Target, an OmpR/PhoB-type domain-containing protein from *Micromonospora acroterricola* (possibly one domain of a longer chain): MREFELLHLLMLHARRVVTRHQINRLLWSGEGDASNSLNVHIRRLRRRLGDNLRKPSIIVSVRGMGYRLDPP

Starting binder, a nanobody: QVQLQESGGGLVQPGGSLRLSCAASGTTYRLLVLGWYRQAPGKERELVASIFRGGDARYAESVEGRFTISRDNVKNTLYLQMNSLKPEDTAMYYCRDDLRGSWGQGTQVTVSS

Folding the sequences together gives this model.
Amino acid sequence: MREFELLHLLMLHARRVVTRHQINRLLWSGEGDASNSLNVHIRRLRRRLGDNLRKPSIIVSVRGMGYRLDPP
Amino acid sequence: QVQLQESGGGLVQPGGSLRLSCAASGTTYRLLVLGWYRQAPGKERELVASIFRGGDARYAESVEGRFTISRDNVKNTLYLQMNSLKPEDTAMYYCRDDLRGSWGQGTQVTVSS
């Protein structure tokens, strides 16, 4: 559910940073503890994609900003 | 490069069923997210269903409960079982490697009223 929505948002902006704020506004309507929840959903998405959890290459963290999808 | 080839389209009466196949060949390494899309005349291409390599799937609301997406990771083949077909399902159906953005050529599905 959330992982498909997250994936599709990142695919829409493939190769560009999607900020944590943008993700939270579109997927969670800004409710709840977005920082902890997003980290959990990113880890789950990486797992479903078979991304390397220690050195991700598909769902890349951009420190201090957000996440970027880099197609394999 | 990955090549995607759809098959299984045709003419069917309302309430009928069809099963679409999409064979992937060429560079089939890590087909992680695959999808079926459709485009009716005069409309934009829309997502029908998508599936992770591990089997988790998502459907458009208009087809949920009627269509089932599946995949065979040994054969690198994607399937769409379409039941309870309606005239509104009439479209060209396309297979896609979502992450790489590769498309198949399409297979026509026509549901006669």

Residues are numbered sequentially along each chain shown, not by an antibody scheme. All structures, and all verdicts on binding, are computed and may be mistaken.

The site on the target is largely greasy. Helical residues Phe4, Leu7, Met11, Leu45 and Leu49 supply most of the surface, Arg48 adds a positive charge among them, and Pro72 sits in a loop at the end of the chain. In the starting model, the binder's CDR2 does most of the work: Phe52 covers Phe4, Leu7, Leu45, Arg48 and Leu49, Ser50 and Arg58 rest on Phe4, and Asp56 forms a salt bridge with Arg48. From CDR1, Leu32 meets Leu49 and Val33 meets Leu7. From CDR3, Asp98 touches Met11 and Leu99 touches Pro72. This binder is the first current lead.

## Variant 1: p.Ser50Leu

p.Ser50Leu appears to have no effect on predicted binding to the target, so the current lead stays. Ser50, in CDR2, lies against the target's Phe4; Leu50 keeps that contact and adds His8. The extra greasy surface is perhaps offset by the loss of a small polar group, though the contacts alone don't settle it.

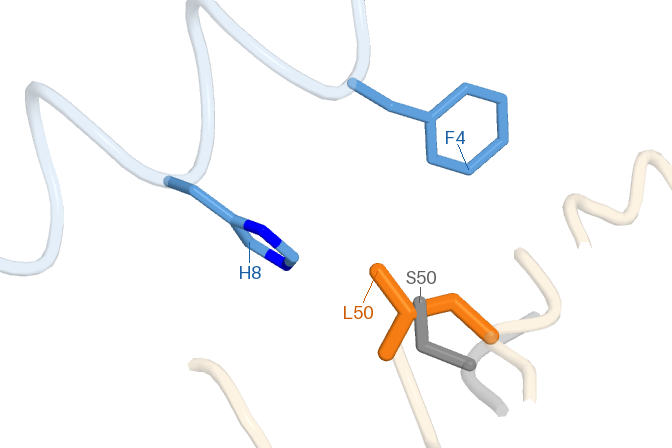
Close-up of p.Ser50Leu, with the old side chain in gray, the new one in orange and the target's Phe4 and His8 in blue. The close-ups each come from a single predicted structure, whose polar contacts are dashed; the text goes by what most predictions agree on, which may be fewer bonds.

## Variant 2: p.Leu32Phe + p.Ser50Lys

Entry — p.Leu32Phe + p.Ser50Lys, binder against the target: a predicted regression from the current lead, which is kept. Leu32 in CDR1 sits on the target's Leu49, and Ser50 on Phe4. The model gives no reliable placement for either replacement. Lysine brings a charge to a greasy patch, which may be costly, but the two mutations can't be separated.

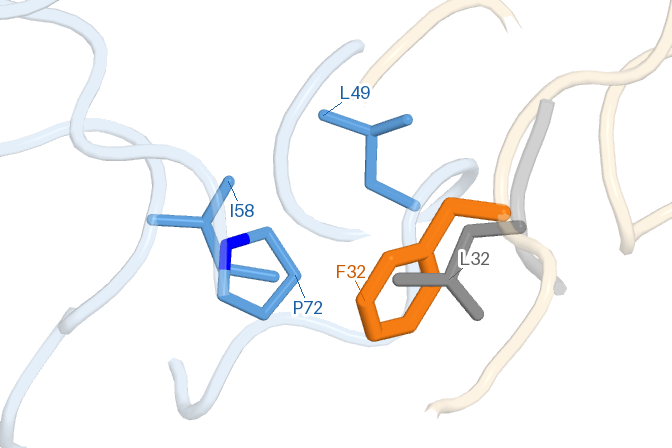
Close-up of p.Leu32Phe near the target's Leu49, Ile58 and Pro72.

## Variant 3: p.Leu32Val + p.Phe52Gln + p.Ala57Met + p.Asp98Phe

This combination is predicted to be unfavorable for binding, and the lead is unchanged. Before the change, Leu32 meets Leu49, Phe52 spans five target residues, Ala57 only grazes Phe4, and Asp98 touches Met11. None of the new side chains can be placed with confidence. Swapping aromatic Phe52 for polar glutamine is a plausible cost, but with four mutations the blame stays shared.

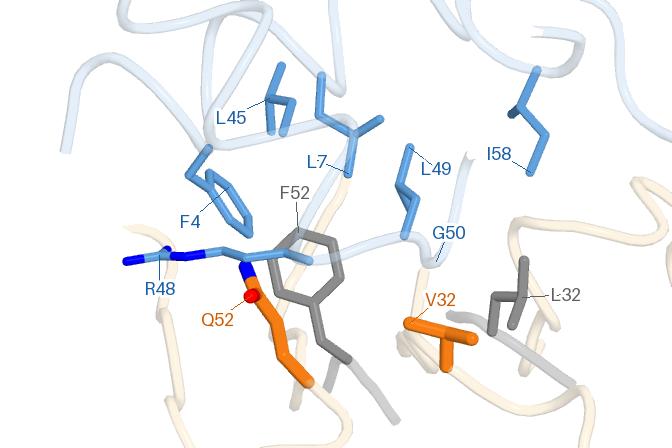
Close-up of p.Phe52Gln and p.Leu32Val, with target residues including Phe4, Leu45, Arg48 and Leu49.

## Variant 4: p.Phe52Leu

p.Phe52Leu appears to impair predicted binding to the target, and the lead holds. This mutation stands alone, so the loss belongs to position 52. Phe52 reaches Phe4, Leu7, Leu45, Arg48 and Leu49; where Leu52 would sit is uncertain. Leucine is still greasy but has no aromatic ring, so the ring's breadth probably matters here.

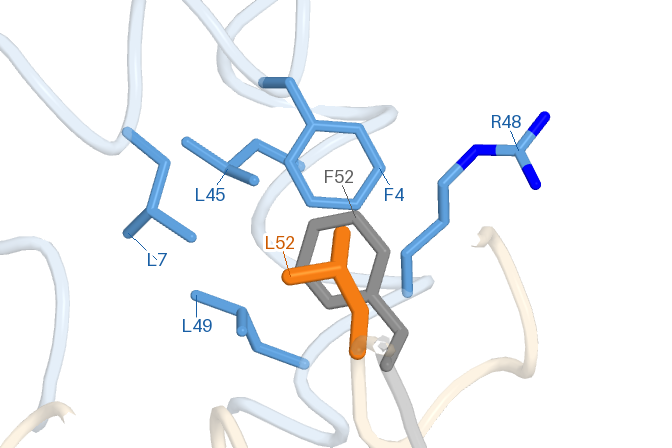
Close-up of p.Phe52Leu beside the target's Phe4, Leu7, Leu45, Arg48 and Leu49.

## Variant 5: p.Ser50Thr + p.Phe52Ile + p.Asp98His + p.Arg100Ala

Entry — these four mutations, binder against the target: a predicted regression from the current lead, which stays in place. Ser50 rests on Phe4, Phe52 on its five partners and Asp98 on Met11, while Arg100 in CDR3 only brushes Pro72. The new contacts can't be read from an uncertain model. Isoleucine again removes the aromatic ring at 52, a likely contributor but not an isolated one.

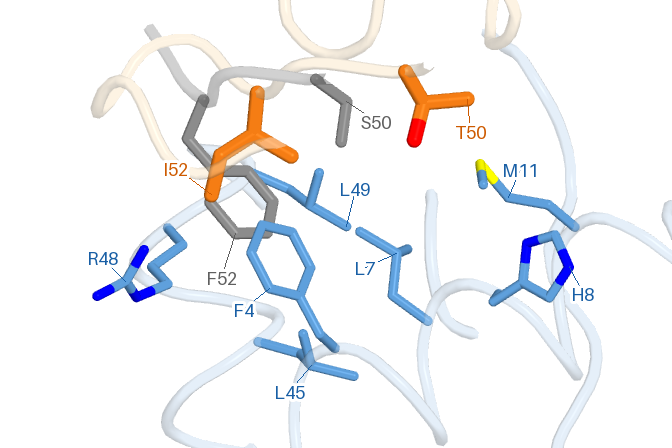
Close-up of p.Phe52Ile and p.Ser50Thr, with target residues including Phe4, Leu7, His8 and Arg48.

## Variant 6: p.Phe52Met + p.Leu99Thr

The pair is predicted to be unfavorable for binding, and the lead carries on unchanged. Phe52 covers the helical patch and Leu99 touches Pro72; neither replacement has a dependable position. Methionine is flexible rather than flat and aromatic, and threonine is smaller and more polar than leucine. Either could weaken the greasy contact, and this variant doesn't tell them apart.

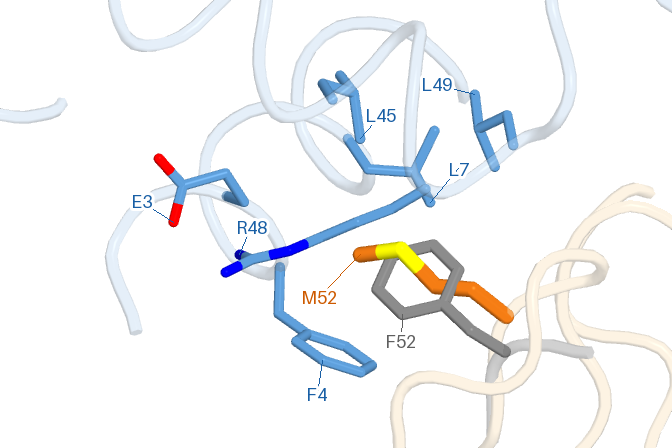
Close-up of p.Phe52Met, with target residues including Glu3, Phe4, Leu45 and Arg48.

## Variant 7: p.Arg30Pro + p.Phe52Leu + p.Asp56Ala + p.Arg58Val

The set appears to impair predicted binding to the target, so the lead remains. Arg30 in CDR1 barely reaches Gly50 and Ile58, Phe52 covers the central patch, Asp56 pairs with Arg48, and Arg58 lies on Phe4. The model doesn't settle the new arrangement. Phe52Leu is already predicted to be harmful alone; alanine also removes the charge facing Arg48, but its share is unknown.

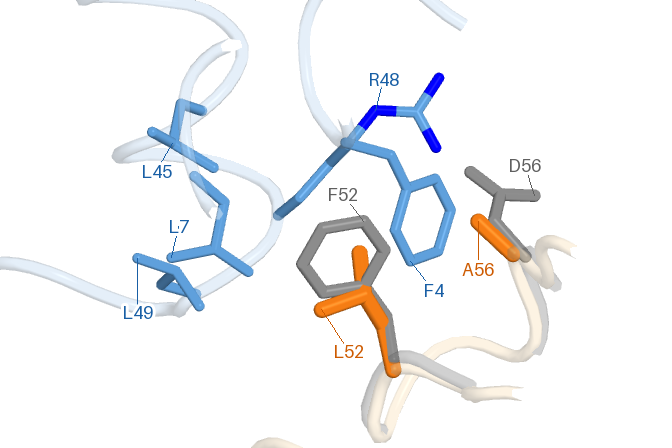
Close-up of p.Phe52Leu and p.Asp56Ala, the variant laid onto the earlier design's pose, near the target's Phe4, Leu45 and Arg48.

## Variant 8: p.Phe52Gly

Entry — p.Phe52Gly, binder against the target: a predicted regression from the current lead, which is retained. Glycine has no side chain, so nothing at 52 can replace phenylalanine's cover over Phe4, Leu7, Leu45, Arg48 and Leu49. That missing bulk is the likeliest reason, although the variant's pose is itself uncertain.

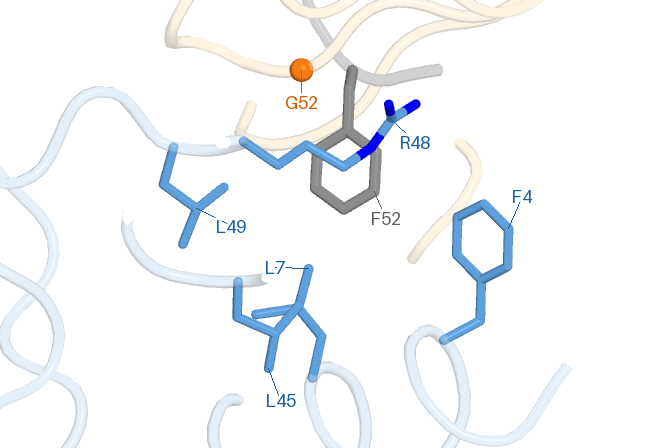
Close-up of p.Phe52Gly beside the target's Phe4, Leu7, Leu45, Arg48 and Leu49.

## Variant 9: p.Arg58Gln + p.Leu99Gly

The pair is predicted to be unfavorable for binding, leaving the lead as it is. Arg58 in CDR2 lies on Phe4, and Leu99 meets Pro72. Neither new contact can be trusted. Glycine strips the greasy side chain from 99, which may matter, but glutamine changes 58 at the same time.

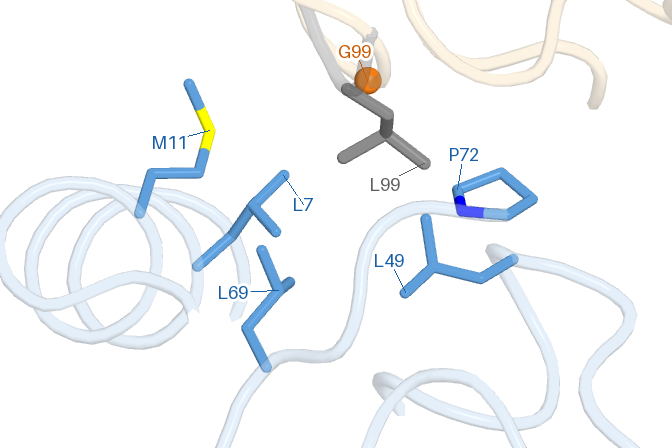
Close-up of p.Leu99Gly, the variant laid onto the earlier design's pose, with target residues including Met11, Leu69 and Pro72.

## Variant 10: p.Asp98Tyr

p.Asp98Tyr appears to impair predicted binding to the target, and the lead is still the starting design. Asp98 in CDR3 touches Met11; the new tyrosine has no clear resting place. Tyrosine is far bulkier than aspartate and may not fit in the same space.

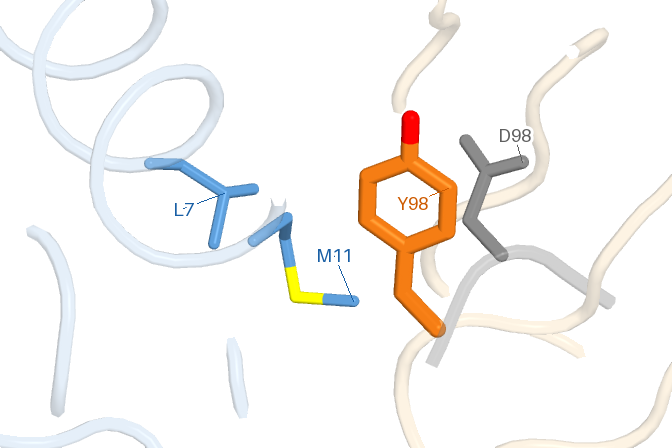
Close-up of p.Asp98Tyr near the target's Leu7 and Met11.

## Variant 11: p.Arg58Met

Entry — p.Arg58Met, binder against the target: a predicted improvement on the current lead. This variant becomes the new lead. Arg58 and Met58 both lie on Phe4, so the contact list doesn't explain the gain. One possibility is that an uncharged, flexible side chain suits the greasy ring slightly better in this setting.

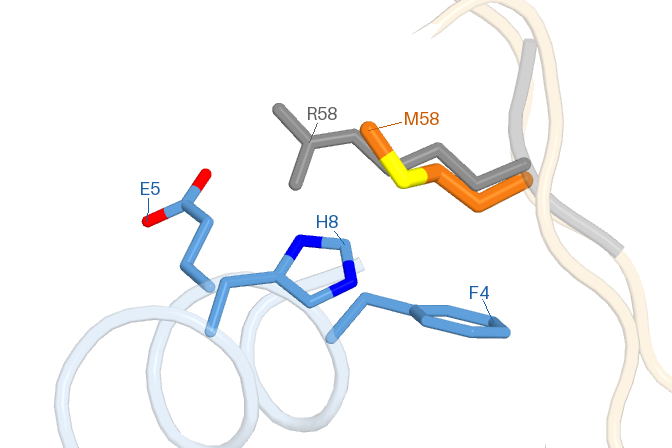
Close-up of p.Arg58Met near the target's Phe4, Glu5 and His8.

## Variant 12: p.Asp56Gly + p.Arg100Tyr

The pair is predicted to be strongly unfavorable for binding, and the Met58 lead is kept. Asp56 makes a salt bridge with Arg48, while Arg100 only grazes Pro72. The model is unsure of both replacements. Glycine can't make the salt bridge, a reasonable suspect, though Tyr100 arrives with it.

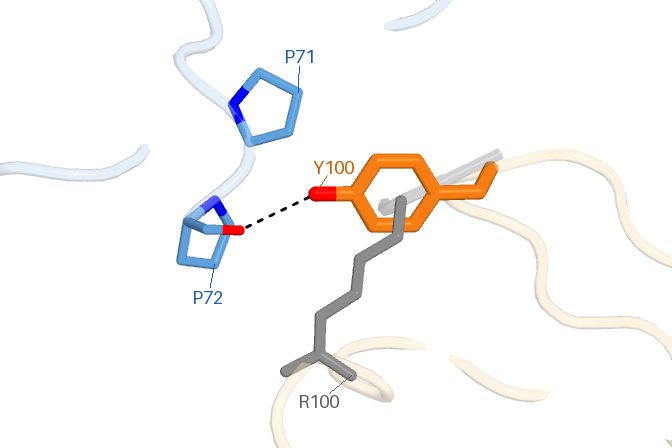
Close-up of p.Arg100Tyr near the target's Pro71 and Pro72.

## Variant 13: p.Gly54Phe + p.Arg100Tyr

Together these appear to impair predicted binding to the target by a large margin, so the lead doesn't change. Gly54, in CDR2, has no steady partner on the target, and Arg100 has only a light touch on Pro72. No trustworthy contacts emerge for the two aromatic residues. Their added bulk may be hard to accommodate, but neither is tested alone here.

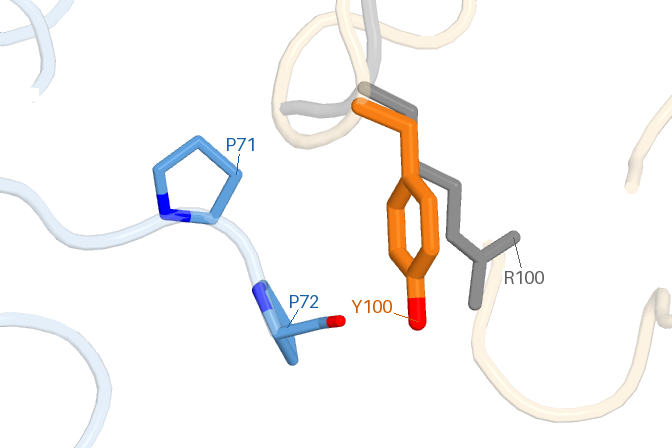
Close-up of p.Arg100Tyr, drawn with the target's Pro71 and Pro72.

## Variant 14: p.Leu99Met

Entry — p.Leu99Met, binder against the target: a predicted regression from the current lead, which remains. In this lead, Leu99 meets both Leu69 and Pro72; Met99 keeps Leu69 and loses Pro72. Both side chains are greasy, so the difference more likely lies in shape than in polarity.

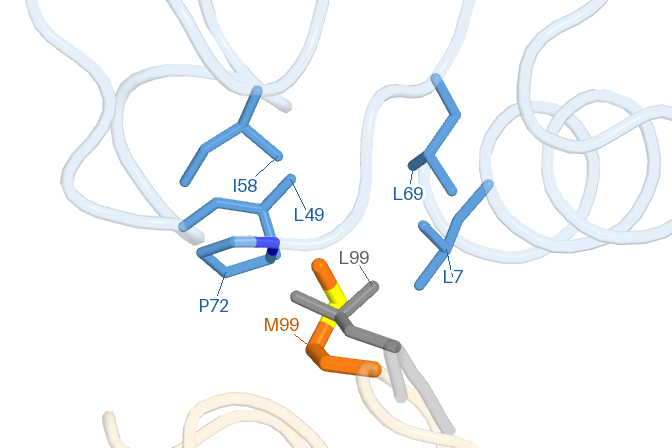
Close-up of p.Leu99Met, with target residues including Leu49, Leu69 and Pro72.

## Variant 15: p.Ser50Asn + p.Met58Tyr

The pair is predicted to be favorable for binding and becomes the new lead. Ser50 and Met58 both lie on Phe4. Asn50 stays there and gains a hydrogen bond to His8, while Tyr58 touches both Phe4 and His8. Polar groups that also reach the histidine may help, but the gain belongs to the pair.

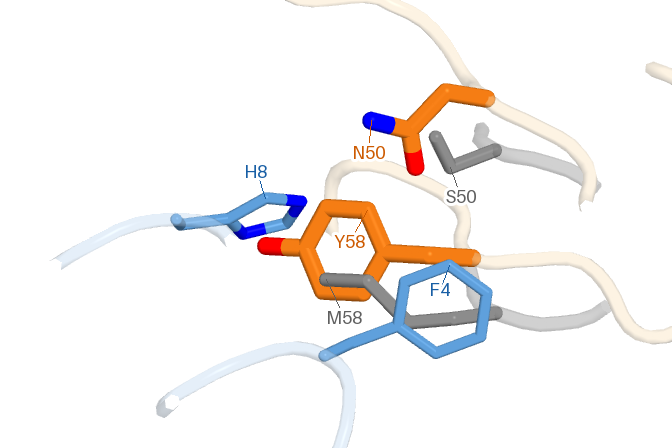
Close-up of p.Ser50Asn and p.Met58Tyr beside the target's Phe4 and His8.

## Variant 16: p.Ala57Pro + p.Tyr58Phe + p.Leu99Val + p.Arg100Ile

This set appears to impair predicted binding to the target severely, and the Asn50/Tyr58 lead stands. Ala57 grazes Phe4, Tyr58 meets Phe4 and His8, Leu99 meets Leu69 and Pro72, and Arg100 skims Pro71 and Pro72. The replacements can't be located reliably. Proline's rigidity might disturb the loop, but four changes at once leave the cause open.

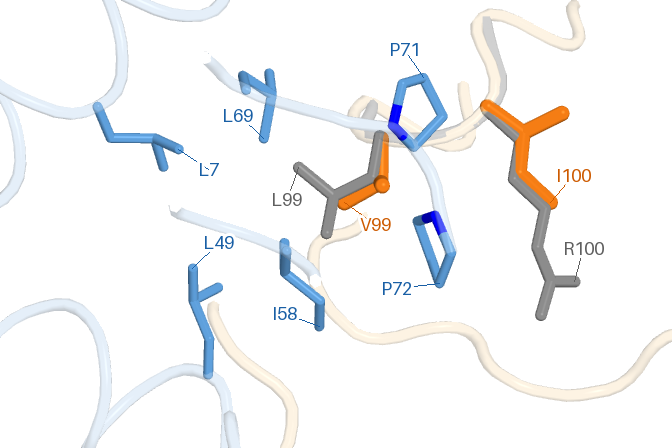
Close-up of p.Leu99Val and p.Arg100Ile, the variant laid onto the earlier design's pose, with target residues including Leu69, Pro71 and Pro72.

## Variant 17: p.Gly54Phe

Entry — p.Gly54Phe, binder against the target: a large predicted regression from the current lead, which is kept. Phe54 finds no steady partner, just as Gly54 has none, and Leu99 loses its contact with Leu69. A big greasy ring without a greasy partner is probably a burden.

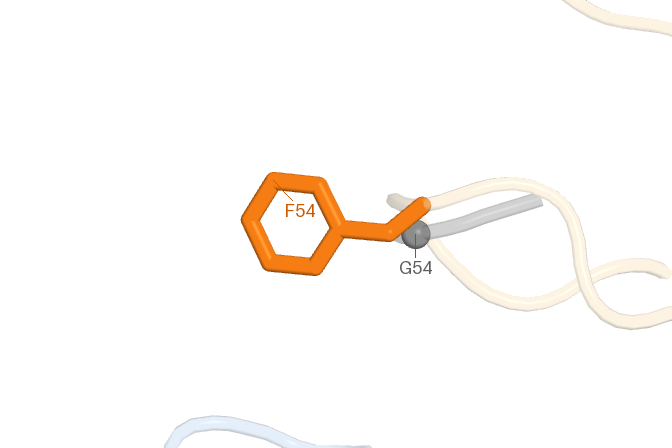
Close-up of p.Gly54Phe, with no target residue near enough to be drawn.

## Variant 18: p.Gly54Phe + p.Asp56Gly + p.Tyr58Arg + p.Arg100Tyr

The four mutations together are predicted to be favorable for binding, and this variant becomes the new lead. Phe54 now lies on Arg48, Leu49 and Gly50, with a backbone-to-backbone hydrogen bond to Arg48. Gly56 gives up the salt bridge with Arg48, Arg58 keeps Phe4 but not His8, and Tyr100 covers Pro71 and hydrogen-bonds to the backbone of Pro72. Elsewhere, Arg30 gains contact and a hydrogen bond at Pro72, and Leu32 gains Ile58. Val33 and Phe52 lose Leu7, and Asn50 loses its bond to His8. The new aromatic contacts may outweigh these losses, but only as a set: Phe54 alone is predicted to be harmful.

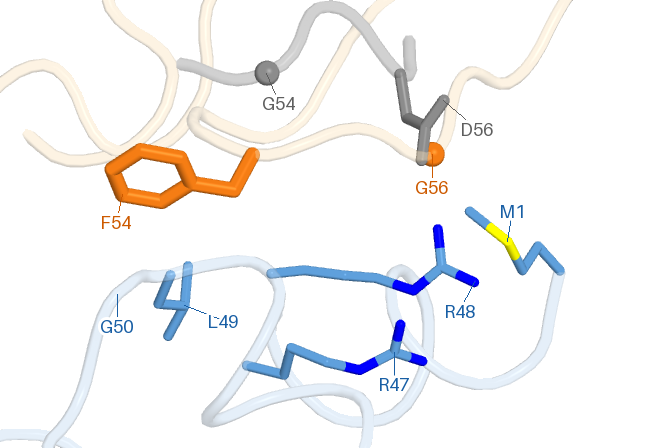
Close-up of p.Gly54Phe and p.Asp56Gly, with target residues including Met1, Arg48, Leu49 and Gly50.

## Variant 19: p.Ala57Ile

p.Ala57Ile appears to impair predicted binding to the target by a large margin, so the lead is retained. Ala57 grazes Met1 and Phe4; Ile57 barely reaches Pro72, and the whole binder adopts a different pose. The bulkier side chain may not be tolerated in the original arrangement.

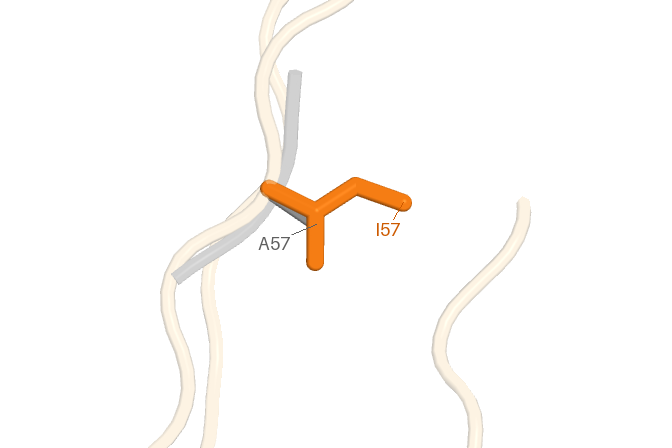
Close-up of p.Ala57Ile, the old binder laid onto the new pose, with no target residue near enough to be drawn.

## The final lead

The best design overall is variant 18, predicted to be far better than the starting binder. It differs from the start by Asn50, Phe54, Gly56 and Tyr100; position 58 has returned to its original arginine.

Final binder: QVQLQESGGGLVQPGGSLRLSCAASGTTYRLLVLGWYRQAPGKERELVANIFRFGGARYAESVEGRFTISRDNVKNTLYLQMNSLKPEDTAMYYCRDDLYGSWGQGTQVTVSS

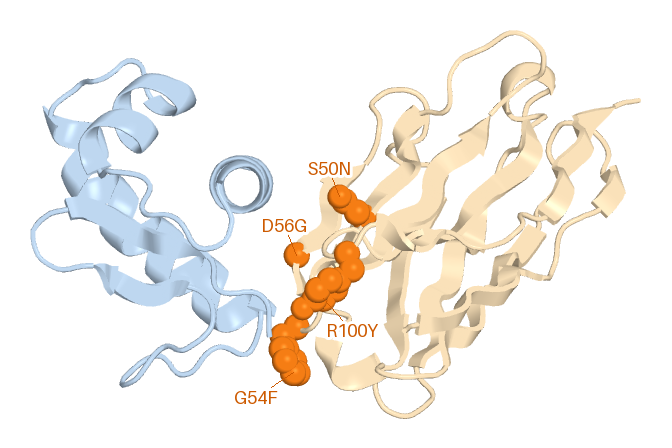
The whole final complex, with the target in pale blue, the binder in pale orange and the side chains that differ from the start as orange spheres.

## What this target wants from a binder

The predictions favor a broad, mostly greasy and aromatic surface. Phenylalanine at 52 is the clearest requirement: leucine and glycine each do worse alone, and glutamine, isoleucine and methionine appear only in losing combinations. In the final model it covers Met1, Glu3, Phe4, Leu45, Arg48 and Leu49.

Around it, Leu32 meets Leu49, Ile58 and Pro72, while Arg30 and Tyr100 hydrogen-bond to the backbone of Pro72. Phe54 adds contact with Arg48, Leu49 and Gly50, but is favored only alongside Gly56, Arg58 and Tyr100. Asp56 offers a salt bridge to Arg48 in the earlier leads, so replacing it looks sensible only within that set.

Position 58 needs reach to Phe4 more than one particular chemistry: arginine, methionine and tyrosine all serve in successive leads. Position 50 sits on Phe4 too; leucine is neutral there, and asparagine enters a lead only with Tyr58.

Leucine at 99 is best kept, since even methionine is predicted to be worse. Bulk is best avoided at 98, where tyrosine loses, and at 57, where isoleucine loses heavily.